The target was a winged helix-turn-helix transcriptional regulator from Alphaproteobacteria.

Target sequence: MEFRRLLHGLMSYGRMINDIRSYFAEMLGISGVQYEILMAVQRLEGTEGISVSDTANWIRRSPAFVTNEVKALRSARLLTKEKAQDDRRKVLLRLTSMARKRIAELAPVQRDVNDLLFETLSAGEFKTMVKLIDQLLPCGEKALHRIELLKLESGG

Starting design, a 64-residue minibinder: MTKEEARAELRRIARRLLRESGGRVTEEAMKAFDEAVLEIAEANGFNGSFISDVMSEPLVELAA

A model of the two together, with the target as the first chain:
């Protein structure tokens, strides 16, 4: 009983979060995964920008996946890709001024919606949730890796 | 403390963390900031809306 409620609850809440992100992505004219990357860069770029690999680590996606989606974001003029001045082998992502303006216009609505997502949790409950999710994510990665190995063993 | 006072304190913490990291948003700075948010929220009885709101703002914007 409780296991089924937990699993279905996680899947349902995850779907709701994705639907919310899709709404904001649509307002920017991009896909949900492109929005995820754009928000990660906004969060992490600092003063000099952030690498593709660090972005990928943050969102738990492969660097190849991020590289492909960055092409679309650059075509949409939402990101730039520049070599670091102090290390020309290092490539850094930054928001464009257009992206910053568009994101700033969305920010009040994003905040209002995000406030609803966690309003019933105490600080202690929020802290516990973060801890549990951090414990589960590596388990999920291991399970997915096992599935990939099984696919290879069965001939694809 | 009030939520406004807490936000002001968290902005001061964000500025300090960014100064210490040379303006870079490092994983270490993010962890330190998130820990400060949770500690202040827990001590003052603030809920997940407060935590989510502060944590979702980029550290650079908080520090500005």
């Amino acid at each position: 009983m409780e296991f089924r409620r937990l699993l279905h609850g996680l899947m349902s809440y995850g779907r709701m979060i994705n639907d919310i992100r899709s709404y904001f992505a649509e307002m920017l004219g991009i896909s949900g995964v492109q929005y995820e990357i754009l928000m990660a860069v906004q969060r992490l770029e600092g003063t000099e920008g952030i690498s593709v690999s660090d972005t990928a680590n943050w969102i738990r996606r492969s660097p190849a996946f991020v590289t492909n989606e960055v092409k679309a974001l650059r075509s949409a003029r939402l990101l730039t890709k520049e070599k670091a001045q102090d290390d020309r082998r290092k490539v850094l992502l930054r928001l464009t001024s257009m992206a910053r303006k568009r994101i700033a216009e969305l920010a009040p609505v994003q905040r209002d919606v995000n406030d609803l997502l966690f309003e019933t949790l105490s600080a202690g409950e929020f802290k516990t949730m973060v801890k549990l999710i951090d414990q589960l994510l590596p388990c999920g990665e291991k399970a997915l890796h096992r599935i990939e190995l099984l696919k290879l063993e069965s001939g694809g | 403390m009030t939520k406004e006072e807490a936000r002001a304190e968290l902005r001061r913490i964000a500025r300090r963390l960014l100064r210490e990291s040379g303006g870079r948003v490092t994983e270490e700075a993010m962890k330190a900031f998130d820990e400060a948010v949770l500690e202040i929220a827990e001590a003052n009885g603030f809920n997940g809306s407060f935590i989510s709101d502060v944590m979702s703002e980029p550290l650079v914007e908080l520090a500005a």

The mostly helical site spanned two stretches of the target, one including Q42, R43, L44, G46 and W58, the other running from R111 to V130 and mixing charged side chains with the aromatic F118 and F126. All structures were predicted, and every effect on binding was computed from those models rather than measured. Each variant was built on the best design so far, the incumbent, and compared with it.

M30Y+E57W ranked higher than the start and became the incumbent. In the binder's second helix, Y30 kept methionine's contacts with target R43 and W58, reached L44 and hydrogen-bonded to the R43 backbone. Loop residue 57, previously without a steady partner, now lay against target R111. Either aromatic could have supplied the gain.

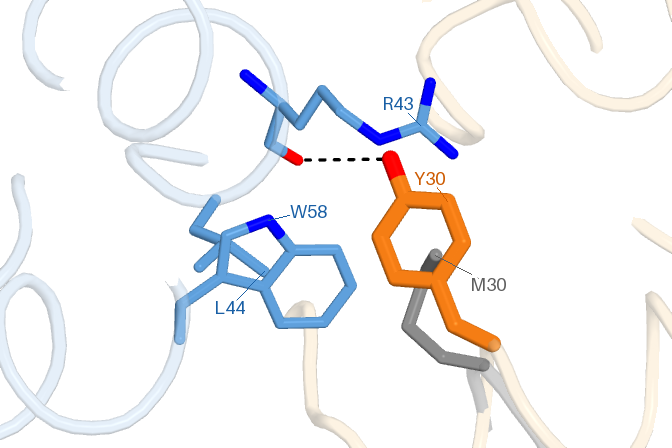
M30Y beside target R43, L44 and W58, with the old side chain gray, the new one orange and target residues blue. Only one of the repeated predictions is pictured each time, with dashes for its possible hydrogen bonds; the text counts only contacts that most of the models share.

E42Y+S52M+P58L+E61L scored far below the incumbent. Binder E42 had paired with target K127, S52 had rested on F118 and P58 on Q42. The variant could not be placed reliably, so no single mutation could be blamed.

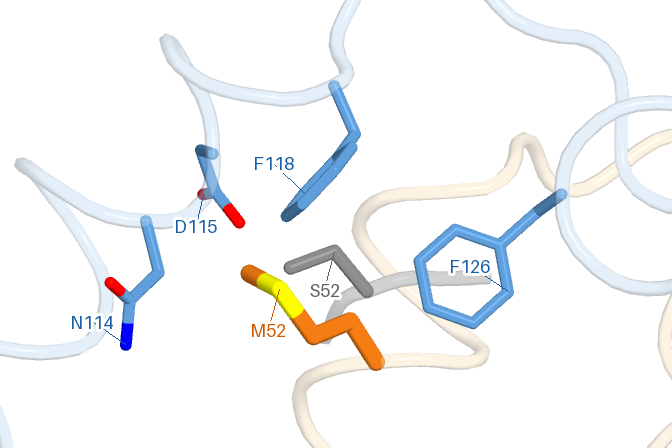
S52M with target N114, D115, F118 and F126.

E27Q+Y30H+E42Q+E61D was expected to reduce affinity. The shorter H30 still met target L44 and W58 but lost both the packing and the hydrogen bond at R43, while the binder's neutral Q42 gave up the salt bridge to target K127. Both losses plausibly contributed.

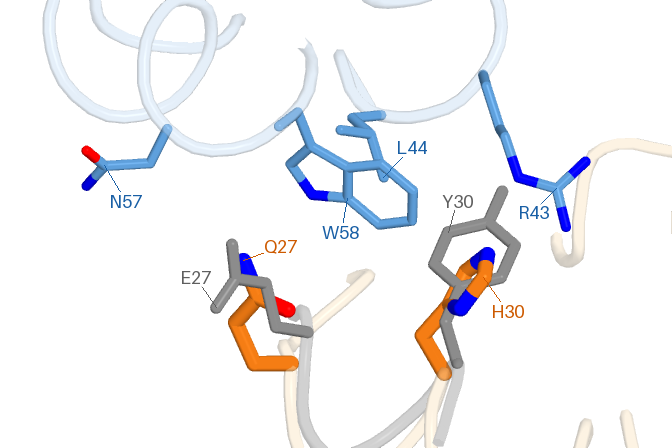
Y30H and E27Q near target R43, L44, N57 and W58.

I51V+D53F, both in the third helix, ranked lower. V51 retained contact with target A123 and F126, and F53 packed against R111 while removing a negative charge near D115. These contacts did not explain the decline, although valine may have filled the space less well than isoleucine.

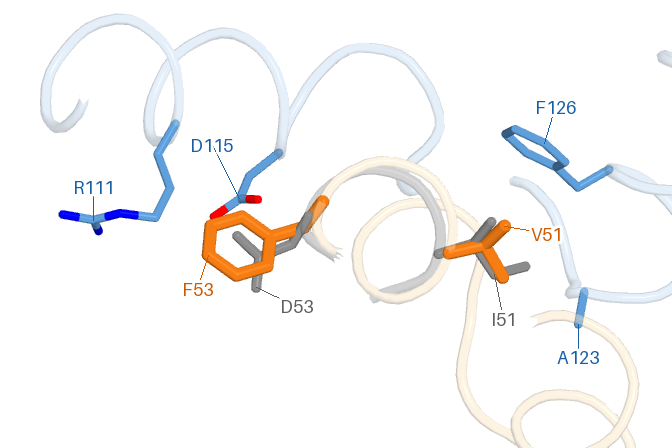
I51V and D53F with target R111, D115, A123 and F126.

V25T+Y30W+E42H+V60T scored below the incumbent. Loop residue T25 added a hydrogen bond to the backbone of target L44, but W30 lost tyrosine's hold on R43 and H42 made no salt bridge to K127. As with histidine, this suggested that a ring alone was insufficient at binder position 30.

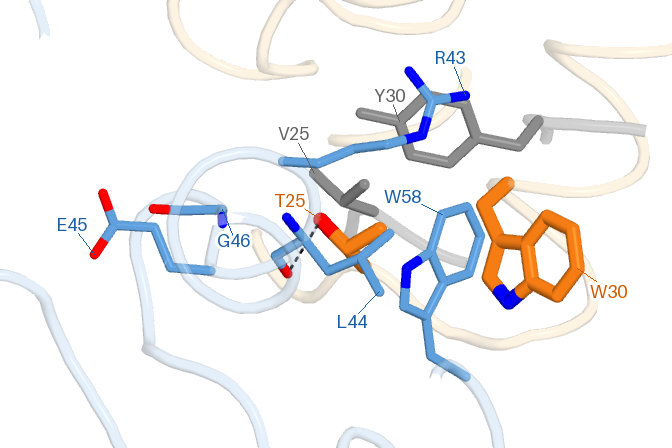
Y30W and V25T beside target R43, L44, G46 and W58.

For I51V+S52F+D53F, the expectation was reduced affinity. Where serine had met only target F118, F52 reached N114 and F126 as well, but binder W57 lost contact with target R111. The broader packing did not rescue the I51V+D53F pair.

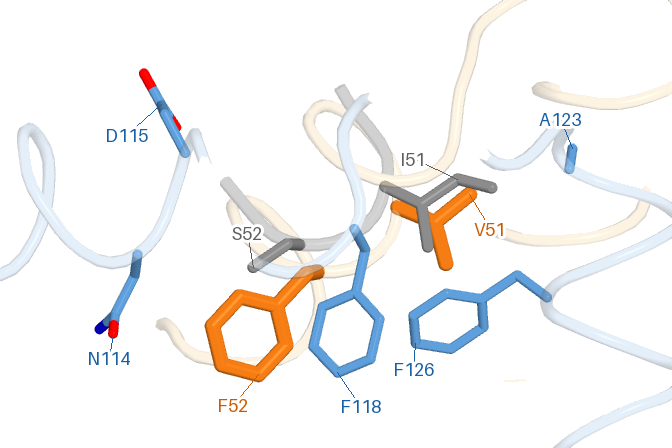
S52F and I51V among target N114, F118, A123 and F126.

L38Y+V60L ranked about level with the incumbent and was not kept. In the second helix, Y38 covered target F126 and K127 as leucine had, and in the fourth, L60 sat more fully against G46. Any benefit may have been offset as binder Y30 left target W58 and binder E42 lost its salt bridge.

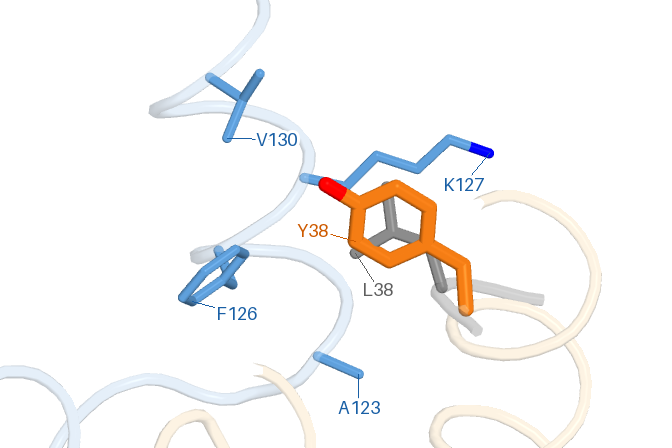
L38Y near target A123, F126, K127 and V130.

L38Y+S52F+S56R+W57Q was expected to enhance affinity, and all four mutations were carried forward. F52 again spanned target N114, F118 and F126, Y38 stayed on F126 and K127, and binder D53 gained a salt bridge to target R111. Meanwhile, R56 lost the backbone hydrogen bond to target R43, and Q57 gave up tryptophan's packing on R111. A ring nestled against two target phenylalanines was a plausible source of the gain, though S52F was never tested alone.

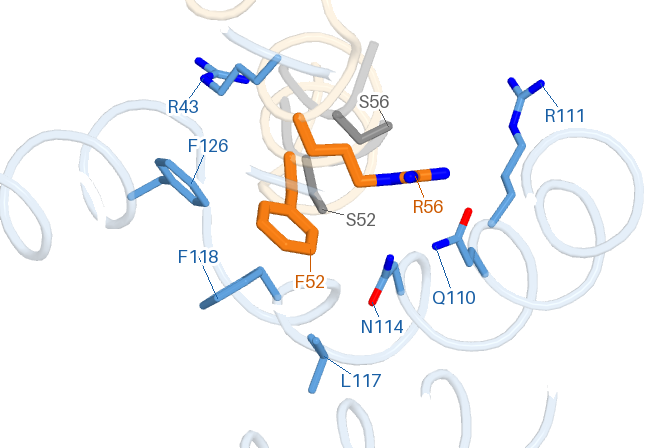
S52F and S56R with target R43, R111, N114, F118 and F126.

R7V+D53F+R56S scored above the incumbent and replaced it. V7 removed a positive charge in the first helix near target R111. F53 traded a salt bridge with R111 for packing against it, also removing a like charge beside target D115, and the restored S56 regained its backbone hydrogen bond to R43. Reduced repulsion and the recovered bond could each have helped. D53F had earlier lost only alongside I51V, which cast suspicion on the valine, although the background also differed.

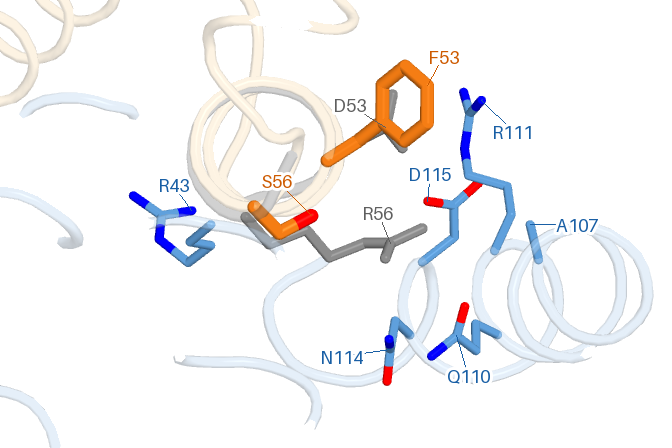
R56S and D53F near target R43, R111, N114 and D115.

G48V+F52E ranked far lower. At the start of the third helix, G48 had shared a backbone hydrogen bond with target L121. Valine made side-chain contacts instead, and binder N47 and S49 also lost their bonds to the target backbone, although S49 gained another to D115. E52 abandoned target F118 and F126 and put a negative charge near D115. Crowding at position 48 and repulsion at 52 were both likely costs.

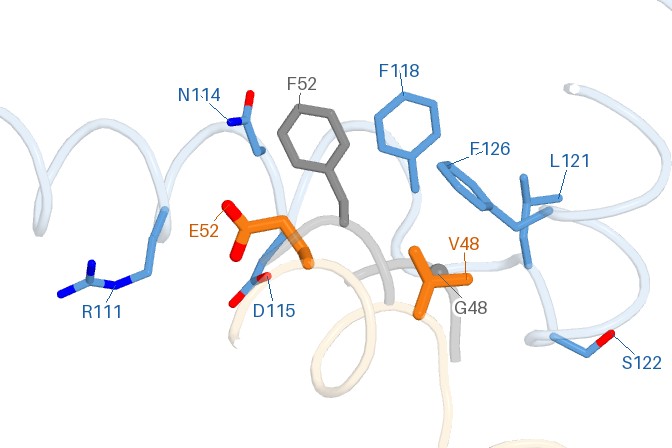
F52E and G48V among target D115, F118, L121 and F126.

A large reduction in affinity was predicted for M55E+Q57E. The contacts offered no explanation, since residue 55 kept its backbone hydrogen bond to target R43 and residue 57 still only grazed it. Replacing methionine with a charge at the interface may have carried a desolvation cost.

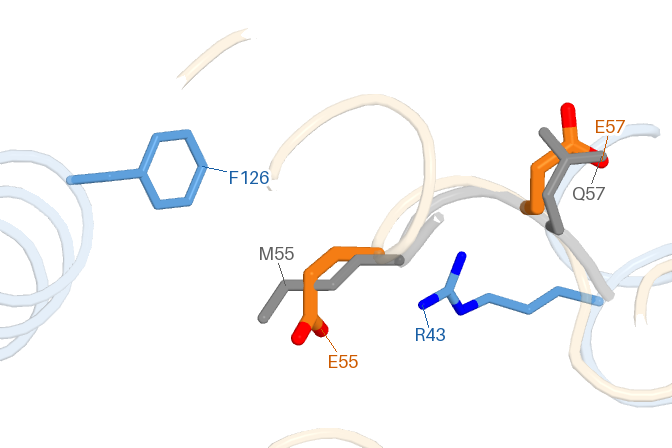
M55E and Q57E with target R43 and F126.

A41D+F46Q scored much lower and yielded no trustworthy binding arrangement. Binder A41, in the second helix, and F46, in the following loop, had only brushed target A123. Their hydrophobic side chains may instead have supported the binder's own fold.

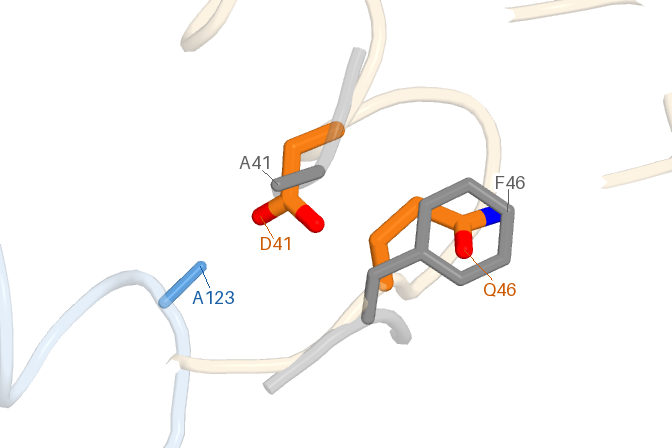
A41D and F46Q beside target A123.

Y30R+M55Y ranked far below the incumbent. R30 rested on target W58, forfeiting tyrosine's contacts with R43 and L44. Y55 kept its backbone bond, but binder F52 lost target F126 and binder S56 lost its bond to R43, perhaps because the bulkier residue shifted the third helix.

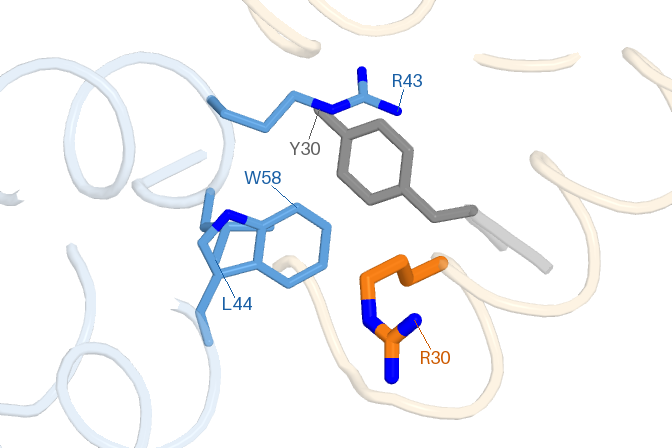
Y30R near target R43, L44 and W58.

Y38T+N47M was expected to reduce affinity sharply. It removed the ring lying on target F126 and K127, along with the loop asparagine that hydrogen-bonded to the E119 backbone, a role methionine's side chain could not fill. The modelled complex was too uncertain to show new contacts.

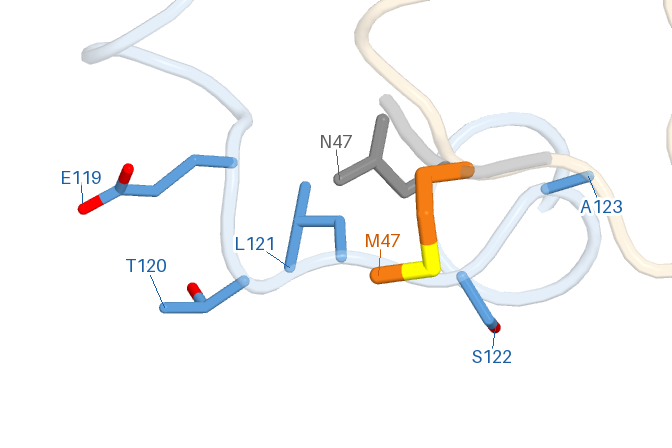
N47M alongside target residues E119 to A123.

E27R+N47S+V60H scored lower. R27 gained packing on target W58 and H60 stayed on G46, but the shorter S47 no longer bonded to the E119 backbone, and binder Y30 lost target L44. Those losses apparently outweighed the added contact.

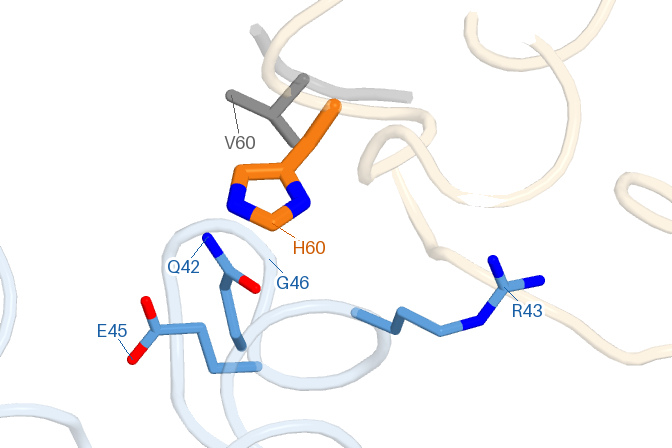
V60H with target Q42, R43, E45 and G46.

E27Q+F46R+E61N ranked below the incumbent. These binder positions had little contact with the target before or after, leaving the cause unclear. Binder K3 came near the like-charged target R111, and losing F46 may again have unsettled the fold.

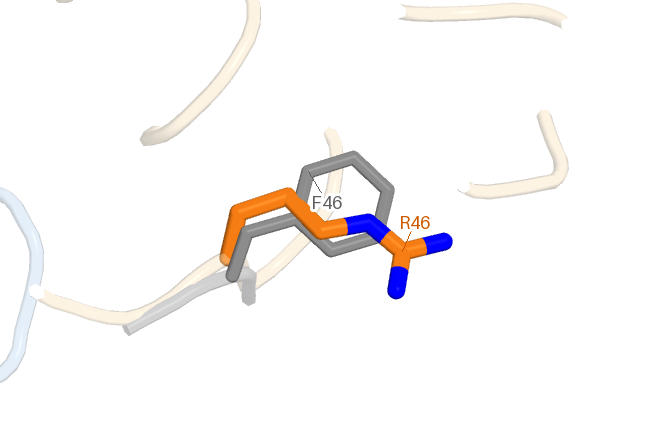
F46R, with no target residue close enough to be drawn.

S49A+I51K+S56N+E61I scored far lower, with no dependable placement on the target. Binder S49 had hydrogen-bonded to the backbone of target D115, S56 had bonded to R43, and I51 had packed against A123 and F126. Lysine on that nonpolar patch was a likely liability, but its effect could not be separated from the others.

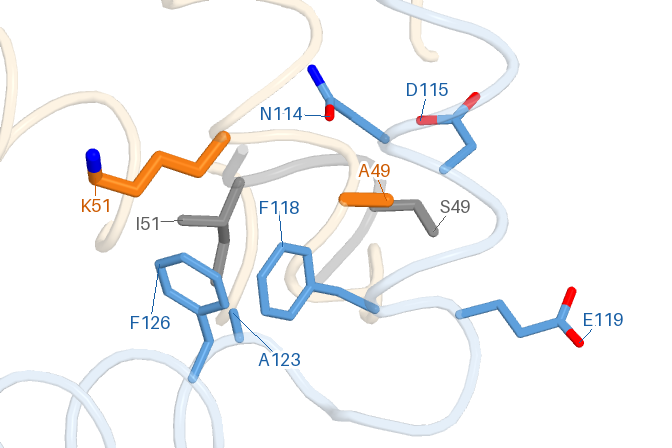
S49A and I51K among target D115, F118, E119, A123 and F126.

The best design overall was the incumbent produced by R7V+D53F+R56S. It differed from the start by R7V+M30Y+L38Y+S52F+D53F+E57Q, ranked far higher than the start and had a confidently predicted interface.

Final sequence: MTKEEAVAELRRIARRLLRESGGRVTEEAYKAFDEAVYEIAEANGFNGSFIFFVMSQPLVELAA

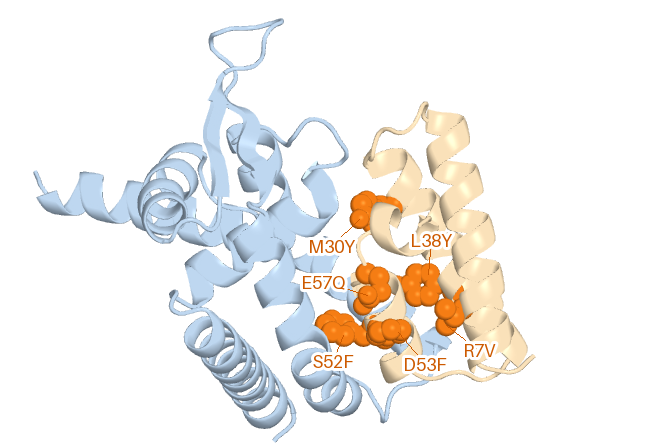
The final complex, with the target pale blue, the binder pale orange and side chains that differ from the start as orange spheres.

The predictions favored a binder that combined hydrophobic packing with hydrogen bonds involving the backbone. On one side, binder Y30 lay against target R43 and L44 and bonded to the R43 backbone, which histidine, tryptophan and arginine did not. Binder V25, P58 and V60 added packing nearby, and the backbones of M55 and S56 held target R43. On the other side, binder Y38, I51 and F52 gathered around target F126, with F52 also reaching F118, while F53 covered R111 and binder E35 paired with K127. Asparagine, glycine and serine at binder positions 47 to 49 bonded to the target backbone at E119, L121 and D115, respectively.

Because mutations always came in groups, the preferences at single positions remained inferences. The predictions disfavored variants that added bulk at binder position 48, replaced N47 or Y30, shortened I51, put a charge at 51, 52 or 55, or made F46 polar. They favored keeping those positions intact and keeping like charges away from target R111 and D115.